User: The target is the divalent-cation tolerance protein CutA from Tepidimonas charontis.

Target sequence: MRLDPPNPSDPPGASIVVVLTTVAQRQQAQTLARALVEQRLAACAQIDAIESVYHWDGALQQEPEYRLWLKTTAERVPAAVAALRAQHPYTLPQIVVLAAQASTDYARWVGAQVQP

Starting nanobody, numbered sequentially along the chain: DVQLVESGGGSVQAGGSLRLSCAASGRTSSLDMMAWFRQAPGKEREFVVAILLQLNFRSYADSVKGRFTISVDNAKDTVYLQMNSLKPEDTAVYYCAAYDLFSDSGPVPSYWGLGTQVTVSS

The two are predicted to dock like this:
């Protein structure tokens, strides 16, 4: 697979930003998802159940968690990240920002939904 | 701490071009995102364009799509805004902004420049 750099003239409607975060309980994920969508910080917040494996305190851990996929735009990312940091139940929350290619219609819909 | 200095503003006739620069200095390695905003007389400051620096991902406001291009010179810690096909409604003070996205500073830019005037005459 060859990775090409983004073309600066590409239509904005072909790209979105995805913000990922993880919480321990499904209700925590639901609360965050609702808050960010209601505030127009994400167009869509998808939740999946995951299993996380990592080293902690000298031992290998394996724990169930819930991951949020927040679809948004670069303009709204600072507010979305700030809202996650303010409301997140973890002391050290995972917050990962990804650029993503999307269909033109979907990216346009995302942009329209996150207008304040 | 980071300082942002804009330059390249001026007056131009409609249809013309200008190139703005924003030079960053100080602890620039902590910056994750840079943006341009503009404020016309009597209006609120509005978003123009942003770049997520590590991702090289650019996002433009609808009003400037296809006319404005943001670029970065990492060696000089400088962000550029190429403005083509300028219209009178592009007249504004243009501000460079920078974000440390994962700081405690909230939803607003961590740093602002002082702005540079762009005037587009009919």
């Amino acid at each position: 697979m060859r990775l090409d750099p983004p073309n600066p003239s590409d239509p904005p409607g072909a790209s979105i930003v995805v913000v990922l975060t993880t919480v321990a309980q499904r209700q925590q994920a639901q609360t965050l998802a609702r808050a960010l969508v209601e505030q127009r910080l994400a167009a869509c917040a998808q939740i999946d159940a995951i299993e996380s494996v990592y080293h902690w305190d000298g031992a290998l851990q394996q724990e169930p968690e819930y991951r949020l996929w927040l679809k948004t735009t670069a303009e709204r990312v600072p507010a979305a990240v700030a809202a996650l940091r303010a409301q997140h139940p973890y002391t050290l929350p995972q917050i990962v920002v990804l650029a993503a290619q999307a269909s033109t219609d979907y990216a346009r819909w995302v942009g329209a939904q996150v207008q304040p | 701490d980071v300082q942002l200095v804009e330059s390249g503003g001026g007056s131009v006739q409609a249809g013309g071009s200008l190139r703005l620069s924003c030079a960053a200095s100080g602890r620039t390695s902590s910056l994750d995102m840079m943006a341009w905003f503009r404020q016309a007389p009597g209006k609120e400051r509005e978003f123009v364009v942003a770049i997520l620096l590590q991702l090289n991902f650019r996002s433009y406001a609808d009003s400037v799509k296809g006319r404005f291009t943001i670029s970065v010179d990492n060696a000089k810690d400088t962000v550029y805004l190429q403005m083509n096909s300028l219209k009178p409604e592009d007249t504004a003070v243009y501000y460079c902004a920078a974000y440390d996205l994962f700081s405690d500073s909230g939803p607003v830019p961590s740093y602002w420049g002082l702005g540079t005037q762009v005037t587009v005459s009919s």

Model: Every structure here, and every gain, loss or tie, is computed rather than measured.

User: The first trial is L52→F + D104→E in the binder. What happens?

Model: The variant is more likely to bind, by the model, and becomes the working design. In CDR2, L52 only grazes target V17 and V97, whereas F52 packs against target V17, A74 and V77. In CDR3, E104 gives up the salt bridge that D104 makes with target R85. Binder F102 also gains contact with target V97, while binder L55 loosens from target V97 and L98. A ring filling a hydrophobic patch is the plausible benefit, though the two substitutions are not tested separately.

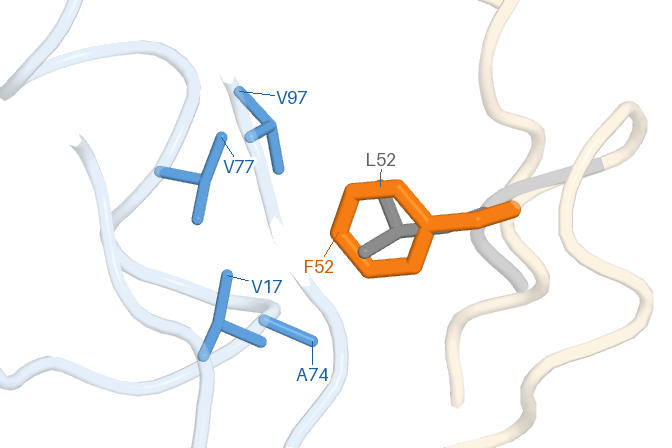
L52→F beside target V17, A74, V77 and V97, with the old side chain gray, the new one orange and the target's residues blue. Throughout, dashed lines are the polar contacts of just the one model drawn; a bond that most other predictions lack is treated as absent in the text.

User: What about F57→Q + F102→Y?

Model: These are expected to hurt a great deal. In CDR2, F57 covers target S15, V17 and A99, but glutamine keeps only A99. Y102 hydrogen-bonds to the backbone of target V97 and still packs there, yet loses phenylalanine's contacts with target V81, I95 and R85. The pose shifts, and new packing by binder M33 and V108 does not compensate. Both substitutions bring polar groups to largely nonpolar surfaces, so either could be responsible.

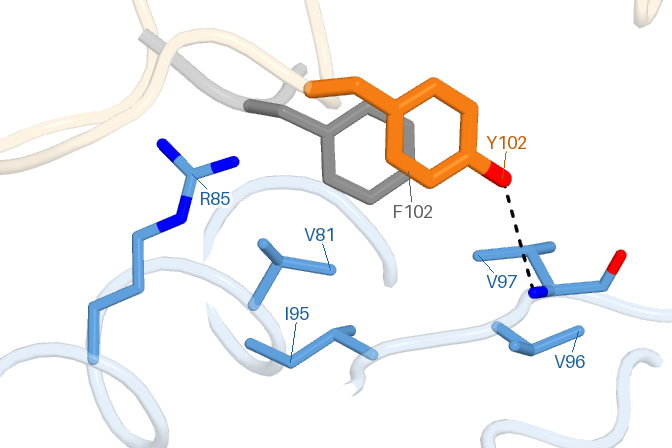
F102→Y with target V81, R85, I95, V96 and V97.

User: And P107→G on its own?

Model: The model sees essentially no change, so proline stays. This CDR3 proline rests on target A79 and A82, while glycine merely brushes them and P78. That packing apparently contributes little overall.

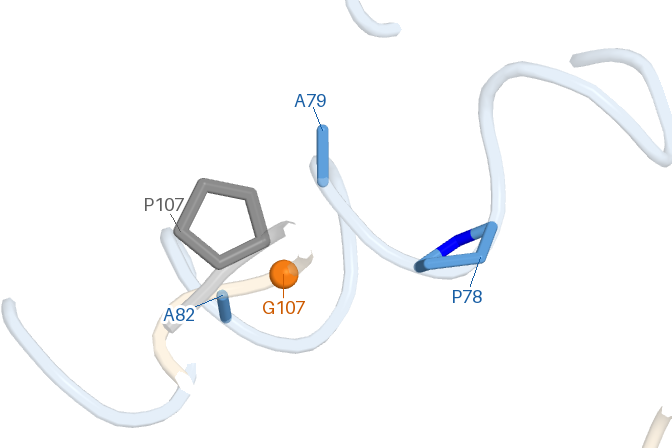
P107→G near target P78, A79 and A82.

User: How does F52→L + S59→T + F102→R + G106→N fare?

Model: It is less likely to bind, by the model, and adopts a different pose. L52 contacts target V77 and V81 in place of the ring's V17, A74 and V77, and R102 finds no lasting partner. T59 adds packing and a backbone hydrogen bond at target A74, and N106 meets target A82. Those gains probably cannot repay the removal of two aromatic rings from hydrophobic sites.

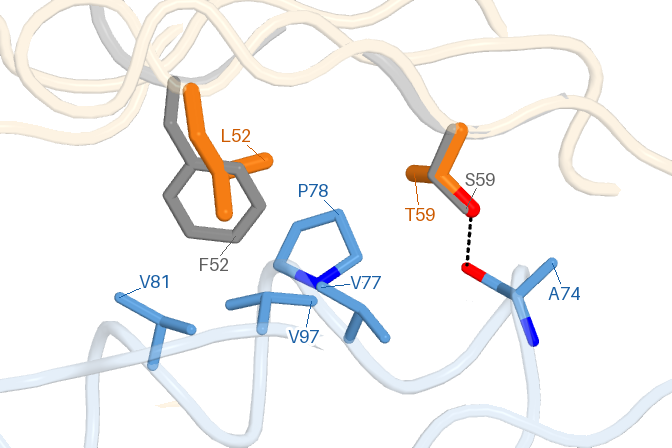
F52→L and S59→T with target A74, V77, P78, V81 and V97, the old binder laid onto the new pose.

User: What does F52→S + S103→I do?

Model: Binding becomes far less likely, by the model, and no reliable pose emerges. Serine is too small and polar to replace the ring against target V17, A74 and V77. Isoleucine might also disturb the loop where S103 makes a backbone hydrogen bond with target R85, but the blame cannot be divided.

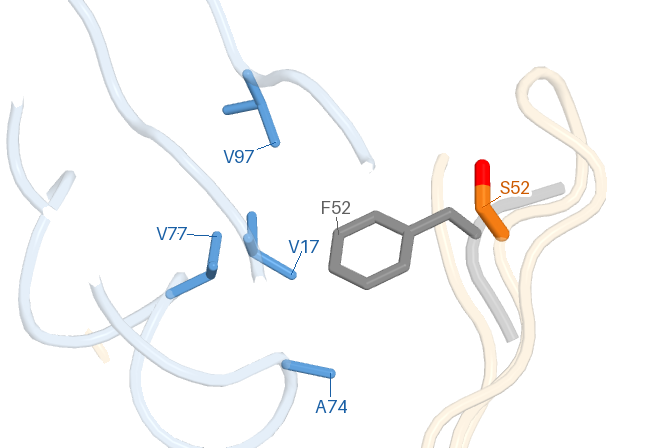
F52→S with target V17, A74, V77 and V97, the variant laid onto the earlier design's pose.

User: Suppose the binder takes S59→T + Y99→L + S103→E + P107→Q.

Model: That set is expected to hurt badly, and the model cannot place the binder with confidence. In the working design, S59 skims target A74, Y99 lies against target P78, S103 bonds to target R85, and P107 sits on target A79 and A82. Aromatic rings stack well on proline, so losing Y99 may matter, as may reshaping CDR3 in several places at once.

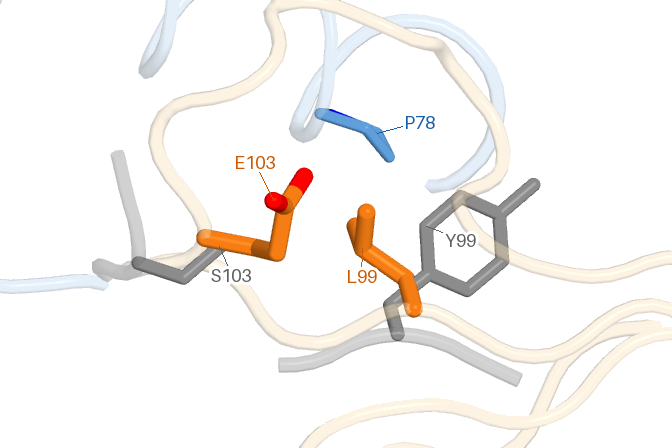
Y99→L and S103→E, with target P78.

User: How about N56→Y + R58→S + Y99→F + E104→D?

Model: The predicted effect is about neutral, and none is kept. Position 56 has no stable contact before or after, and S58 loses arginine's faint touch on target P5. F99 still packs on target P78, suggesting that the tyrosine hydroxyl is dispensable. D104 does not restore the salt bridge to target R85. As the pose shifts, binder V108 gains target V81 and A82, while F102 loses its backbone hydrogen bond to target R85.

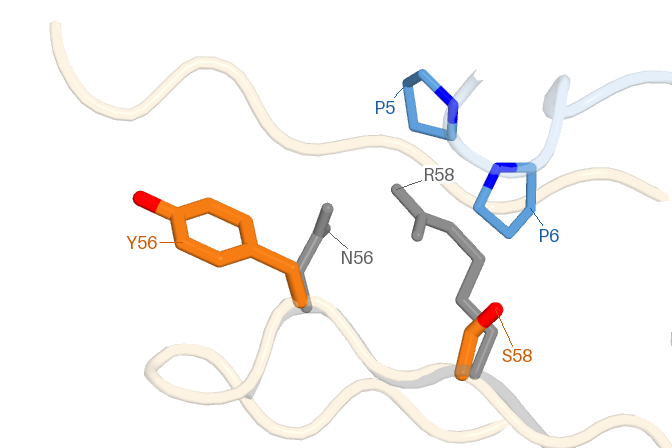
N56→Y and R58→S near target P5 and P6.

User: What comes of L55→V + F57→L + S59→N + F102→V?

Model: The variant is much less likely to bind, by the model, with no dependable pose. L55 and S59 have only marginal contacts to lose, but F57 covers target S15, V17 and A99, and F102 covers target V81, I95 and V97. Their replacements are hydrophobic but smaller, which hints that these sites need size or ring shape too.

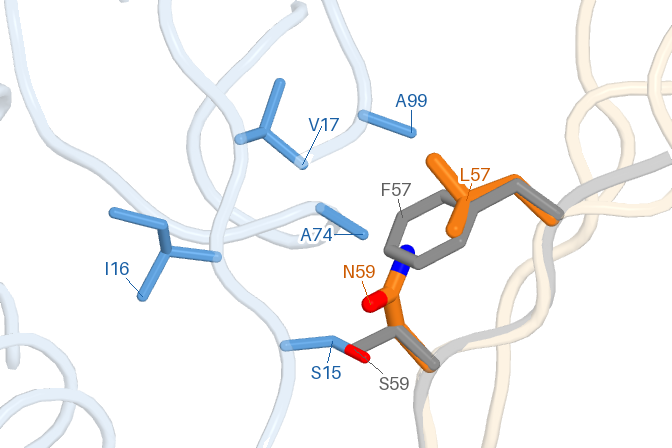
F57→L and S59→N with target S15, I16, V17, A74 and A99, the variant laid onto the earlier design's pose.

User: And L55→Y + S59→A?

Model: A large loss is predicted, and the binder's placement becomes uncertain. L55 only just reaches target V97 and A99, and S59 only just reaches target A74, so lost contacts do not explain it. Tyrosine may crowd the interface, or the substitutions may alter the shape of CDR2.

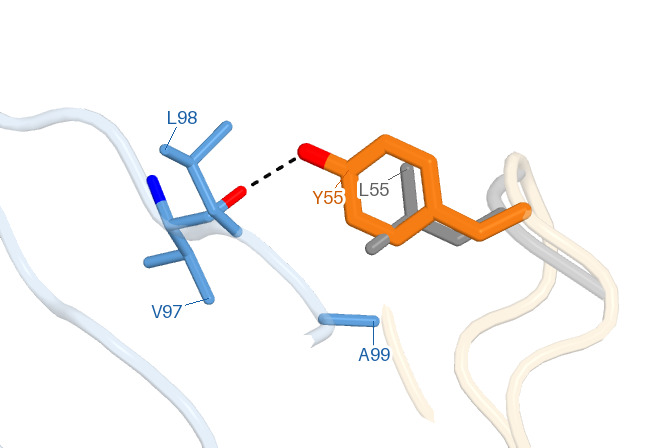
L55→Y beside target V97, L98 and A99.

User: What is the effect of P107→V alone?

Model: It is expected to help, and joins the working design. Valine leaves proline's place on target A79 and A82 and lightly touches target R85. The pose shifts, binder V108 packs against target V81 and A82, and F102 loses its backbone hydrogen bond to target R85. Valine may favor a loop shape that flexible glycine does not. The V108 packing cannot be the whole explanation, since it also appears in trials that bring no gain.

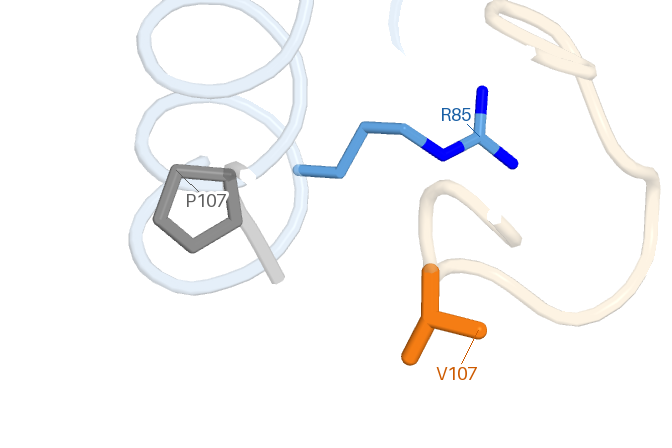
P107→V with target R85, the old binder laid onto the new pose.

User: What about L101→Y?

Model: This single substitution makes binding far less likely, by the model, and leaves no trustworthy pose. L101, in CDR3, fits against target V77 and P78. A longer, rigid ring with a polar tip probably cannot be accommodated there.

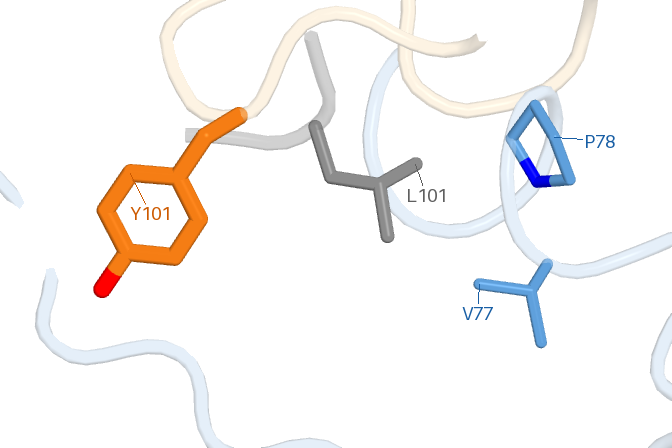
L101→Y with target V77 and P78, the variant laid onto the earlier design's pose.

User: And L31→I?

Model: It makes no appreciable predicted difference, so leucine remains. Neither side chain at this CDR1 position makes sustained contact with the target. The pose shifts and binder V108 picks up target P78, without evident benefit.

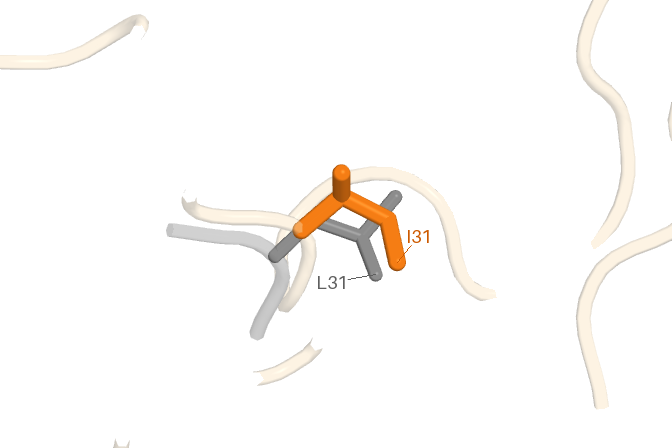
L31→I, with no target residue close enough to be drawn.

User: How does D32→N + M34→V + V107→E + P109→K do?

Model: The combination is more likely to bind, by the model, and is the new working design. Positions 32 and 34 in CDR1 and 109 in CDR3 have no persistent target contact before or after. Where V107 only grazes target R85, E107 makes a backbone hydrogen bond with it, and binder L101 gains one too as the pose shifts. Glutamate's charge could suit the nearby arginine, but no salt bridge is seen, and no one substitution can take the credit.

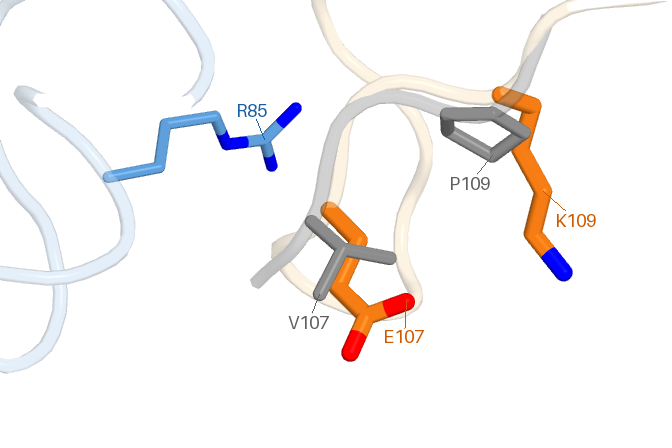
V107→E and P109→K, with target R85.

User: What happens with F52→L + E107→P?

Model: Restoring these starting residues is expected to hurt, and the pose moves. F52 by now packs against target V17, A74, V77 and V97, whereas leucine just brushes V17 and V97. Proline loses the backbone hydrogen bond to target R85. Both losses agree with earlier trials, and either may contribute.

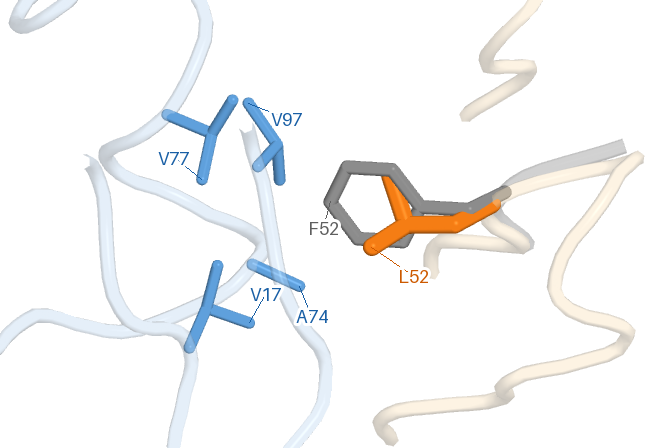
F52→L with target V17, A74, V77 and V97.

User: And Q54→A + R58→V + S103→D + G106→W?

Model: The model makes this variant less likely to bind. Position 54 stays off the target, V58 trades target P5 for L3, and D103 keeps the backbone hydrogen bond to target R85. W106 packs against target R85, T91 and P93, but in the shifted pose both position 106 and binder L101 lose their backbone hydrogen bonds to that arginine. The bulky ring may disrupt a close fit worth more than the added surface.

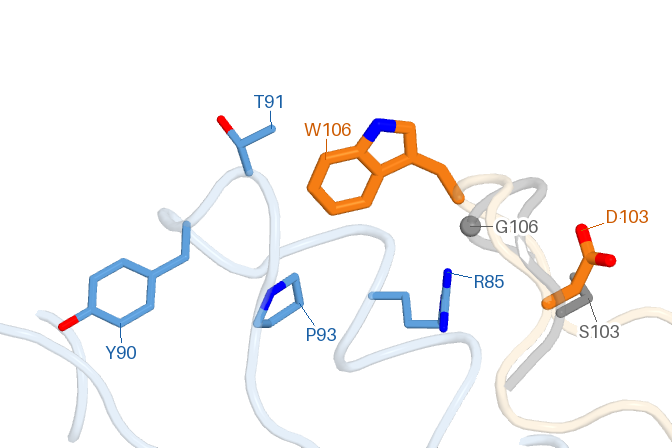
G106→W and S103→D with target R85, Y90, T91 and P93.

User: What does F102→L do alone?

Model: It is expected to hurt, so phenylalanine stays. The ring spans target I95 and V97, while leucine holds only I95 in a shifted pose. With nothing else substituted, this suggests that the site needs the ring's reach as well as its hydrophobicity.

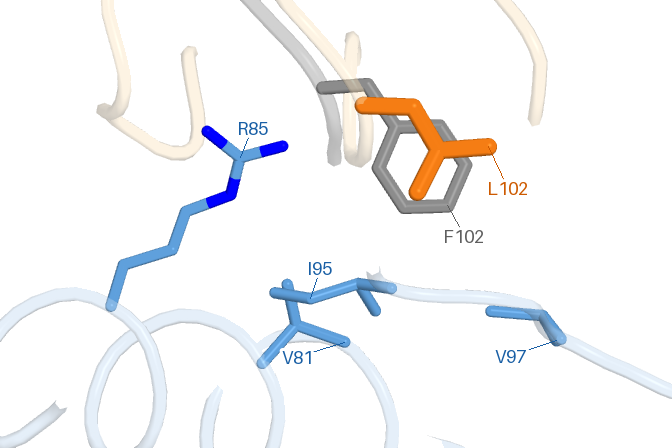
F102→L with target V81, R85, I95 and V97.

User: Which design is best overall, and what does this target want from a binder?

Model: The best carries D32→N + M34→V + L52→F + D104→E + P107→E + P109→K. By the model, it is far more likely to bind than the start, and its interface is confidently predicted.

Final sequence: DVQLVESGGGSVQAGGSLRLSCAASGRTSSLNMVAWFRQAPGKEREFVVAIFLQLNFRSYADSVKGRFTISVDNAKDTVYLQMNSLKPEDTAVYYCAAYDLFSESGEVKSYWGLGTQVTVSS

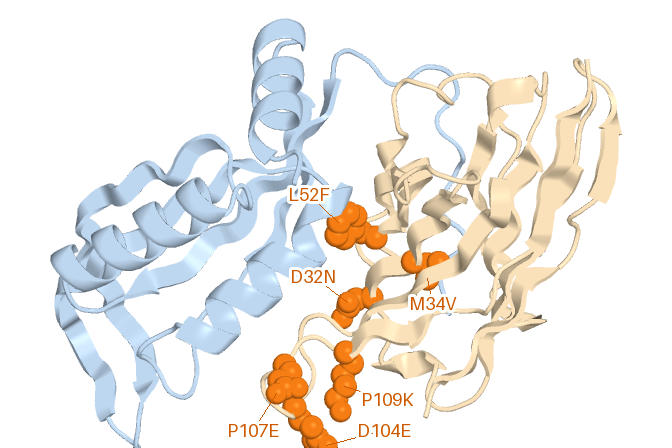
The whole final complex, with the target pale blue, the binder pale orange and the side chains that differ from the start as orange spheres.

The predictions favor a hydrophobic core built on three binder phenylalanines: F52 against target V17, A74, V77 and V97, F57 against target S15 and A99, and F102 against target I95 and V97. Of these, only position 102 is tested alone. Target P78 is covered by binder M33, L101 and an aromatic residue at 99, while binder V108 lies on target V81 and A82.

Target R85 appears best served by backbone hydrogen bonds involving binder L101, S103, G106 and E107, and the starting salt bridge from position 104 seems expendable. In the framework, binder F47 packs against target E75 and binder D62 forms a salt bridge with target R108, though neither is varied.

The predictions argue against smaller or more polar replacements for the three phenylalanines, tyrosine at 101 and a return to proline at 107. Less certainly, since they come with other substitutions, they also disfavor bulky rings at binder positions 55 and 106.